# Edits to a nanobody designed against peroxiredoxin

The target is peroxiredoxin, with the sequence: MAKVAIVCNGAEPSNVFPPLILGASAIACGDEVILFYTPGGAPALVKGKLEEMRGKKGLPDPVELYEGIVKLGGRIYVCELALEAKELRKEDFREGVEIIGATTFMGKIKDVTVTFSF

The starting binder, a nanobody numbered sequentially along its chain, is: QVQLVESGGGVVQPGRSLRLSCAASGFTFRVVIIGWYRQAPGKQRELVARILIESGEINYADSVKGRFTISRDNSKNTMYLQMNSLKPEDTAVYYCAAPAVDRFDHVKFYWGQGTQVTVSS

Co-folded model of the target and the binder:
């Protein structure tokens, strides 16, 4: 099975849905999934933000996708630089988020076979 | 309606065994994986064991290898988890899960209600 890493660079719906859709699909196919949110993407994972994007016509429920990814072993990382850059604290993020640095992220993805950036 | 129903949980002493069952029904979508996950208080849900439906490949968490065995009875649409040599660290709510893909290639996640396993003196 593949190992998939997705870098998430923005917090608009066009940045938020593809990582969650592809991440959930990869999990459903038995692949390992890592999502890494840069400072630009980190605001999407603040408590309440995914809920604001529910109900969009033709799009799945992003909260359901996020929770499914986490519960089935997907890893959700936020870059530590986002804390100062966006004036956020660890406790501002939804459950399941882990804070790491870019070097740590690069070390975790040495064996990744598929990557995406949004 | 898709249903996953777990059974077989309980309270046991360390070193004893339990067998969990997961009865699956109502799936009209393509199921790729079926497996067992567990969640201890204050911890994230973690994989215990899974079967990839197409290949039959089985994966276990390192913490349970050699002690737990996952199996299926396809004629009954039932999955089992045989848990031997139970330890206090195995205490958790155990869930069966079956992510499925609908005809529009959208993923839906299906879970059972969970069954409590408690390993204590």
């Amino acid at each position: 099975m593949a190992k998939v890493a997705i870098v998430c660079n923005g917090a608009e719906p066009s940045n938020v849905f593809p990582p969650l859709i592809l991440g959930a699909s990869a999990i459903a196919c038995g692949d390992e999934v890592i999502l890494f949110y840069t400072p630009g993407g980190a605001p999407a994972l603040v408590k309440g933000k995914l809920e604001e994007m529910r109900g969009k016509k033709g799009l799945p429920d992003p909260v359901e996708l996020y929770e499914g990814i986490v519960k089935l072993g997907g890893r959700i990382y936020v870059c530590e630089l986002a804390l100062e850059a966006k004036e956020l604290r660890k406790e501002d993020f939804r459950e399941g988020v882990e804070i790491i640095g870019a070097t740590t992220f690069m070390g975790k993805i040495k064996d990744v076979t598929v990557t995406f950036s949004f | 309606q898709v249903q996953l129903v777990e059974s077989g949980g309980g309270v046991v002493q360390p070193g004893r065994s339990l067998r969990l069952s997961c009865a699956a029904s109502g799936f009209t979508f393509r199921v790729v994986i079926i497996g067992w996950y567990r969640q201890a208080p204050g911890k994230q849900r973690e994989l215990v064991a899974r079967i990839l439906i197409e290949s039959g490949e089985i994966n276990y968490a390192d913490s349970v290898k050699g002690r737990f065995t996952i199996s299926r009875d396809n004629s009954k649409n039932t999955m089992y988890l045989q848990m031997n040599s139970l330890k206090p660290e195995d205490t958790a709510v155990y869930y069966c899960a079956a992510p499925a893909v609908d005809r529009f290639d959208h993923v839906k996640f299906y879970w059972g209600q969970g069954t409590q396993v408690t390993v204590s003196s």

All structures and binding changes below are computed for each variant rather than measured.

Mutant 1. The binder takes tyrosine in place of Pro99, a CDR3 residue that rests against target Ala28 and Leu72. On this prediction, the edit would make binding weaker. No reliable pose emerges, perhaps because the large ring does not fit or the loop needs proline's rigidity. The starting design remains the current lead.

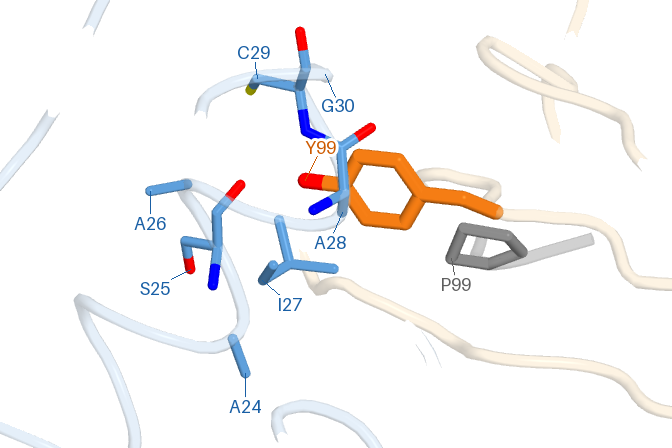
Tyrosine (orange) in place of binder Pro99 (gray), overlaid on the starting pose, with target residues Ala24 to Gly30 (blue). These views use one predicted model apiece and draw its polar contacts as dashes; the text follows the consensus of the predictions, so the two can differ.

Mutant 2. CDR3 carries isoleucine in place of His106, which has no consistent contact with the target. The predicted verdict on binding is an improvement. Ile106 meets target Pro60, and this nonpolar pairing plausibly explains the gain. Elsewhere, binder Ile33 gains contact with target Ala28, while binder Val32 leaves target Cys29. This mutant becomes the current lead.

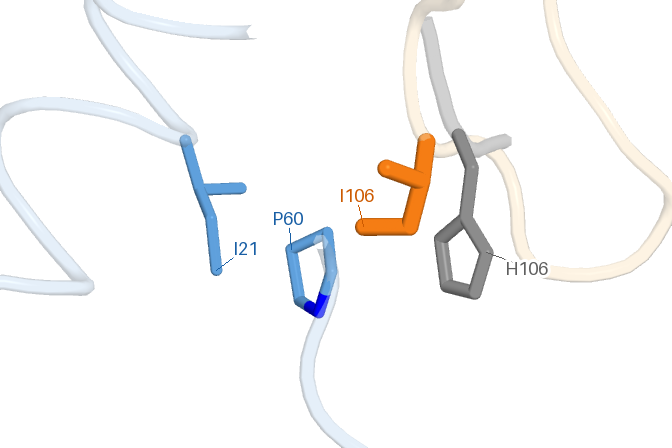
Isoleucine in place of binder His106, with target Ile21 and Pro60.

Mutant 3. Consider leucine in place of Ala97, a CDR3 residue that only grazes target Leu72. It makes little difference to predicted binding. Leu97 now packs against that leucine, but the cost of fitting a larger side chain may offset the added contact. The edit is not kept.

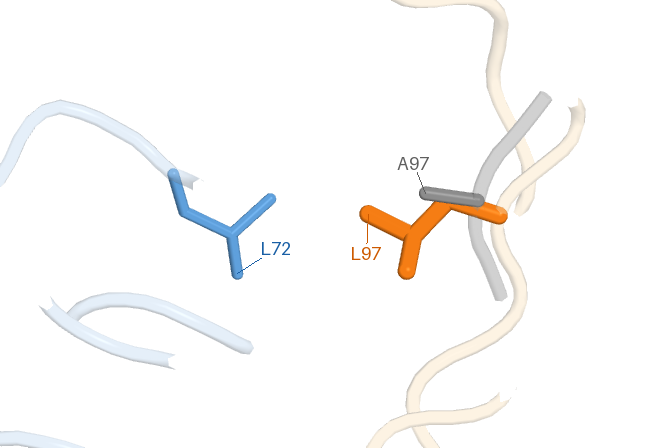
Leucine in place of binder Ala97, with target Leu72.

Mutant 4. The binder takes methionine in place of Ala97, again at the edge of target Leu72. This variant is a weaker predicted binder than the current lead. Met97 reaches target Leu72, but binder Trp111 loses its contact there. Since leucine is tolerated, methionine's longer reach may be what disturbs the tryptophan. Ala97 stays.

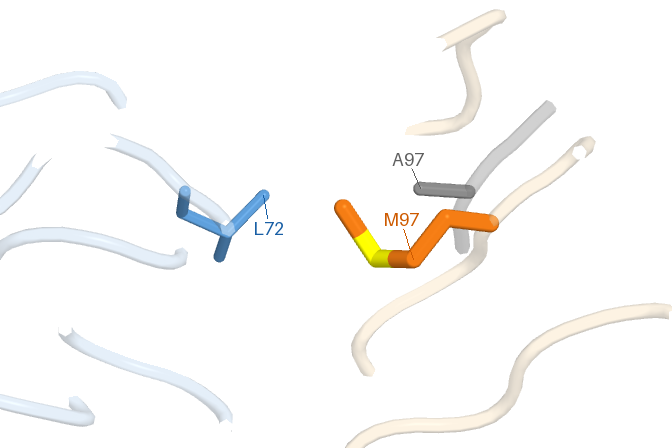
Methionine in place of binder Ala97, with target Leu72.

Mutant 5. CDR3 carries leucine in place of Phe109, whose ring lies among the target's helical residues Ala24, Ile27, Leu65, Gly68 and Leu72. The variant's predicted affinity sinks far below that of the current lead. Its placement on the target is uncertain, but leucine probably cannot cover the surface that the flat ring spans. Phe109 is retained.

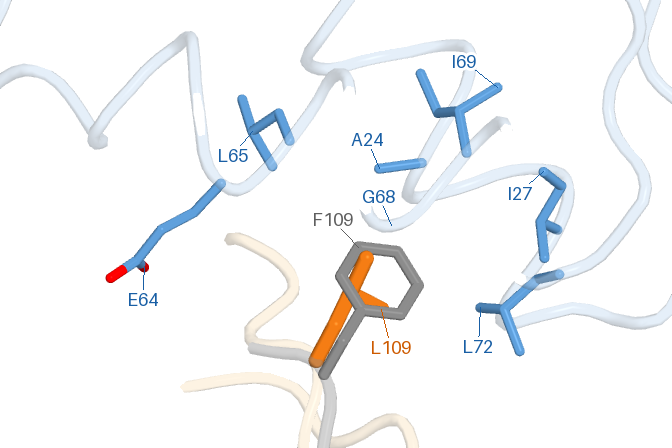
Leucine in place of binder Phe109, with target residues including Ala24, Ile27, Leu65, Gly68 and Leu72.

Mutant 6. The binder takes methionine in place of Phe109, against the same helical patch. On this prediction, binding would be far weaker, and the edit is dropped. No dependable pose is found. Methionine is nonpolar and flexible, which suggests that hydrophobicity alone cannot replace the aromatic shape.

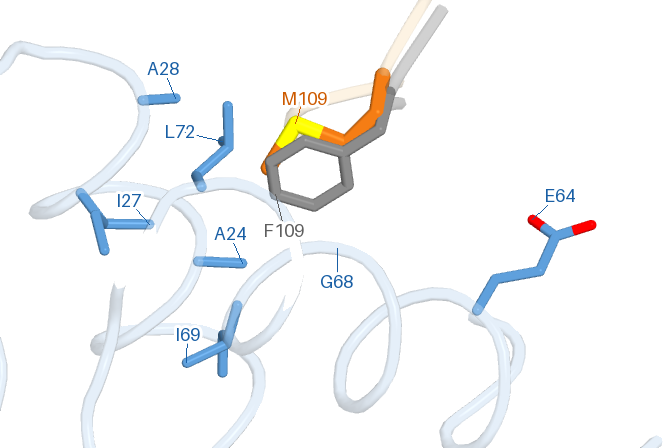
Methionine in place of binder Phe109, with target residues including Ala24, Ile27, Gly68 and Leu72.

Mutant 7. Two edits come together: lysine in place of Arg50 in CDR2, and histidine in place of Lys108 in CDR3. Arg50 rests on target Gly30 and hydrogen-bonds to its backbone, while Lys108 forms a salt bridge with target Glu64. The computed verdict is improved binding. Lys50 keeps the hydrogen bond, His108 makes no lasting contact, and binder Trp111 gains target Gly68. The salt bridge appears dispensable, although neither edit can be credited alone. Both enter the current lead.

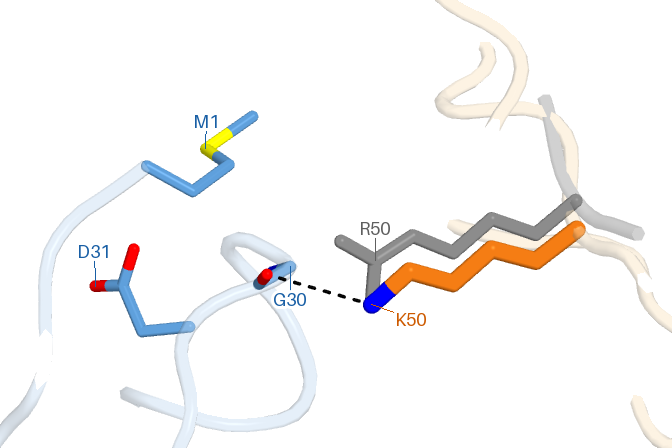
Lysine in place of binder Arg50, with target Met1, Gly30 and Asp31.

Mutant 8. Consider again methionine in place of binder Phe109, which now touches target Ala24, Leu65, Gly68 and Leu72. It greatly hurts predicted binding. The pose is once more unresolved, suggesting that the edits at binder positions 50 and 108 do not relieve the need for the ring. Phe109 stays.

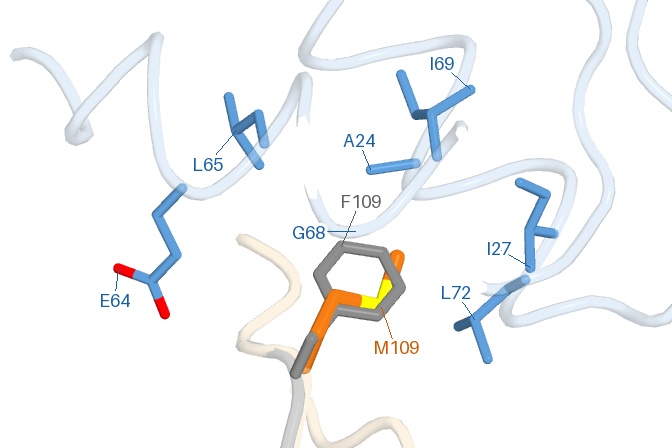
Methionine in place of binder Phe109, with target residues including Ala24, Leu65, Gly68 and Leu72.

Mutant 9. CDR1 carries threonine in place of Ile33, which leans on target Ala28. In modelled binding, this variant is about equal to the current lead. Thr33 hydrogen-bonds to the backbone of target Ala28, while binder Pro99 and Phe109 gain target Ala28 and Ile27, respectively. These additions may only balance the lost isoleucine packing. The edit is not carried forward.

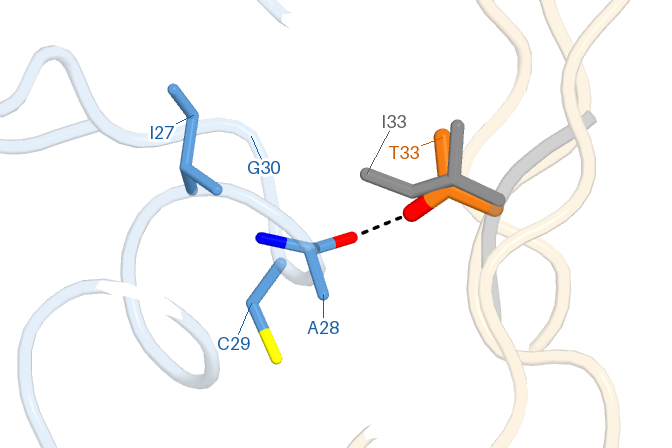
Threonine in place of binder Ile33, with target Ile27 to Gly30.

Mutant 10. CDR2 takes alanine in place of Glu57, which brushes target Met1. The variant's affinity is expected to stay level with that of the current lead. Ala57 has no persistent contact, so the original touch probably contributes little. Glu57 is retained.

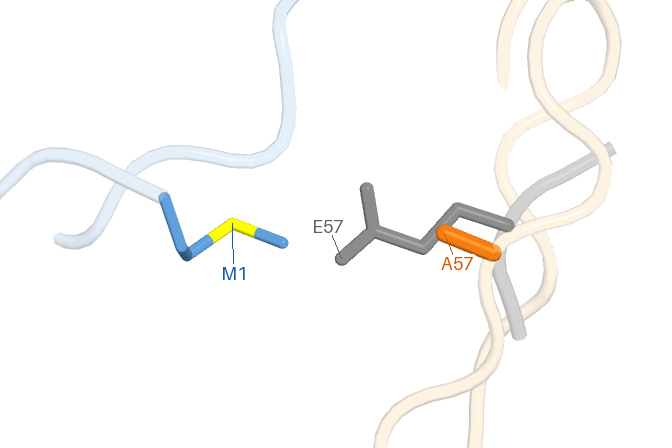
Alanine in place of binder Glu57, with target Met1.

Mutant 11. CDR3 carries histidine in place of Val107, which sits against Ala24, Ser25 and Ala28 on a target helix. On this prediction, the edit would make binding far weaker. The binder cannot be placed reliably. These small target residues probably allow a close approach that suits valine and excludes a larger, more polar ring. Val107 stays.

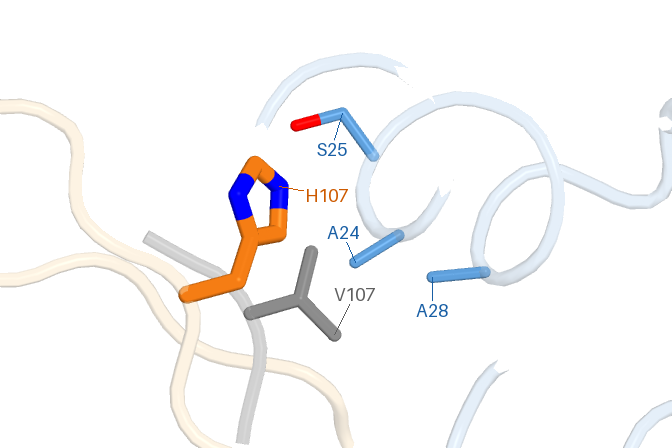
Histidine in place of binder Val107, with target Ala24, Ser25 and Ala28.

Mutant 12. The binder takes glutamine in place of Ile33, which still lies against target Ala28. The modelled verdict is stronger binding. Gln33 hydrogen-bonds to the backbones of target Ile27 and Ala28, near the end of a helix. Its longer amide side chain may satisfy this backbone more fully than threonine does. Binder Leu52, Pro99 and Phe109 gain target Cys29, Ala28 and Ile27, respectively, while binder Pro99 and Trp111 lose target Leu72 and Gly68. This mutant becomes the current lead.

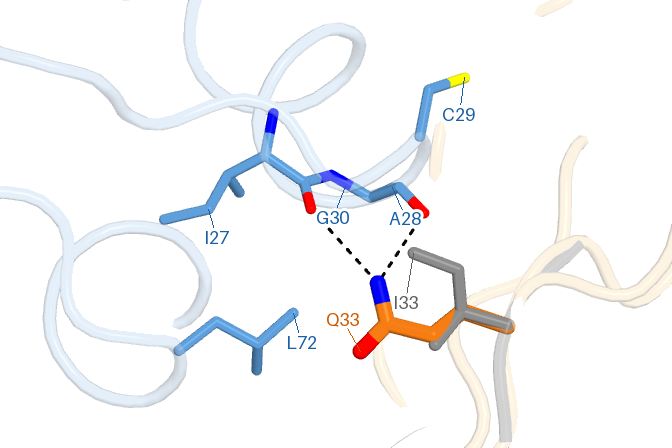
Glutamine in place of binder Ile33, with target Ile27 to Gly30 and Leu72.

Mutant 13. Consider tyrosine in place of Phe29, a CDR1 residue with no stable target contact. It leaves predicted binding essentially unchanged. Tyr29 also stays clear of the target, so its hydroxyl presumably finds no partner there. The edit is not kept.

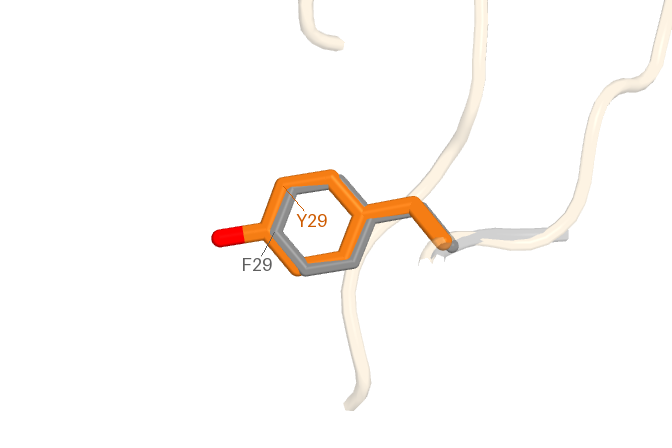
Tyrosine in place of binder Phe29, with no target residue near enough to show.

Mutant 14. CDR3 takes threonine in place of Asp105, which lightly touches target Ser25. This variant is a weaker computed binder than the current lead. Thr105 makes the same marginal contact, so the contacts do not explain the loss. Asp105 is retained.

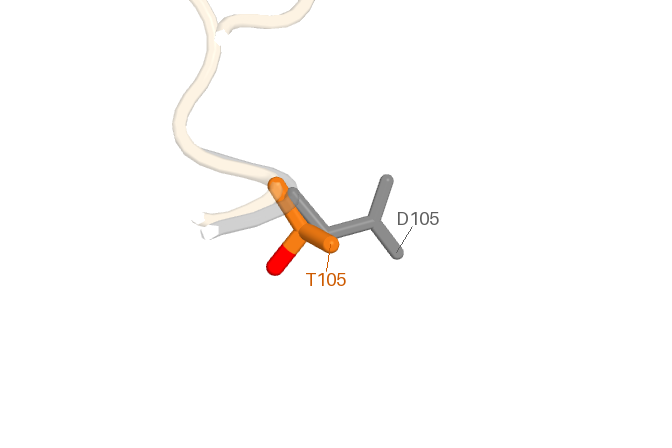
Threonine in place of binder Asp105, with no target residue near enough to show.

Mutant 15. CDR2 carries methionine in place of Leu52, which covers target Cys29 and Gly30. The variant's predicted affinity stays about level with that of the current lead. Met52 touches the same residues, suggesting that either medium-sized nonpolar side chain serves. Leu52 stays.

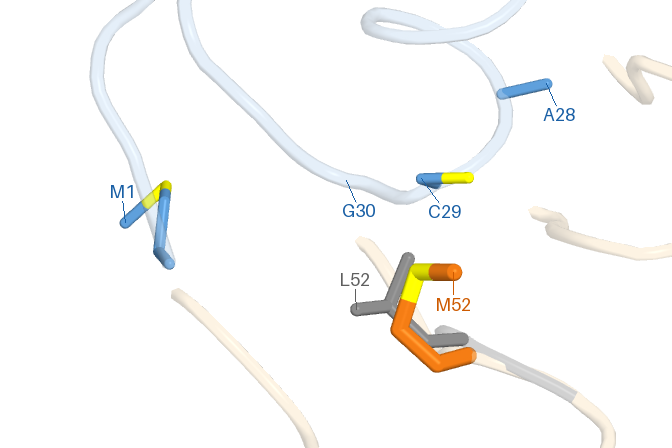
Methionine in place of binder Leu52, with target Met1, Ala28, Cys29 and Gly30.

Mutant 16. The binder takes asparagine in place of Val32 in CDR1 and tryptophan in place of Leu52 in CDR2. Val32 contacts target Ala28, and Leu52 contacts target Cys29 and Gly30. On this prediction, the pair would make binding far weaker. Asn32 only skims target Ala28, while Trp52 keeps leucine's partners. Lost nonpolar packing, added bulk or both may be responsible, as neither edit is tested alone. Neither is kept.

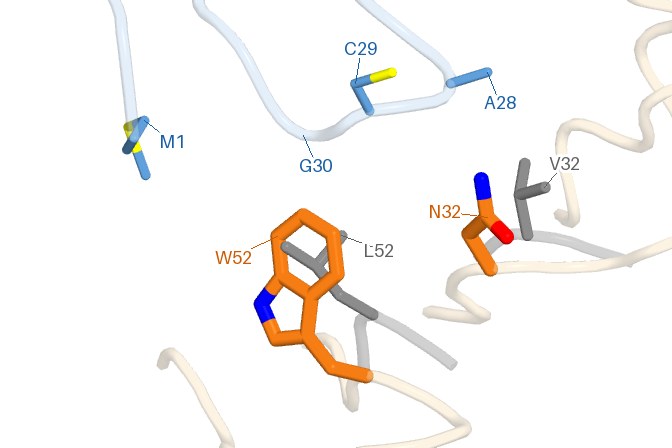
Asparagine and tryptophan in place of binder Val32 and Leu52, with target Met1, Ala28, Cys29 and Gly30.

The best design overall is mutant 12, which carries Gln33, Lys50, Ile106 and His108. It is predicted to bind far better than the start, with moderate confidence in its interface. Its sequence is: QVQLVESGGGVVQPGRSLRLSCAASGFTFRVVQIGWYRQAPGKQRELVAKILIESGEINYADSVKGRFTISRDNSKNTMYLQMNSLKPEDTAVYYCAAPAVDRFDIVHFYWGQGTQVTVSS

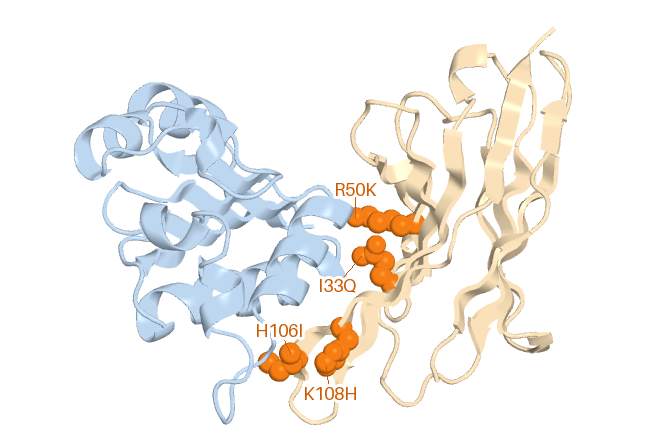
The final complex, with the target pale blue, the binder pale orange and side chains that differ from the start as orange spheres.

Against this target, the predictions favor a closely fitted, mostly nonpolar surface. The binder's key side chains appear to be aromatic Phe109, against target Ala24, Ile27, Gly68 and Leu72, and compact Val107, against target Ala24, Ser25 and Ala28. Binder Val32 and Pro99 also cover target Ala28, while framework Tyr37 and Trp111 meet target Leu72. Around this core, the predictions favor glutamine at binder position 33 for backbone hydrogen bonds, isoleucine at 106 for target Pro60, and leucine or methionine at 52. Binder Lys50 and His108 are favored as a pair, though neither holds a steady contact in the final complex.

The predictions disfavor losing the ring at binder position 109, along with histidine at 107, tyrosine at 99, methionine at 97, threonine at 105, and asparagine at 32 combined with tryptophan at 52.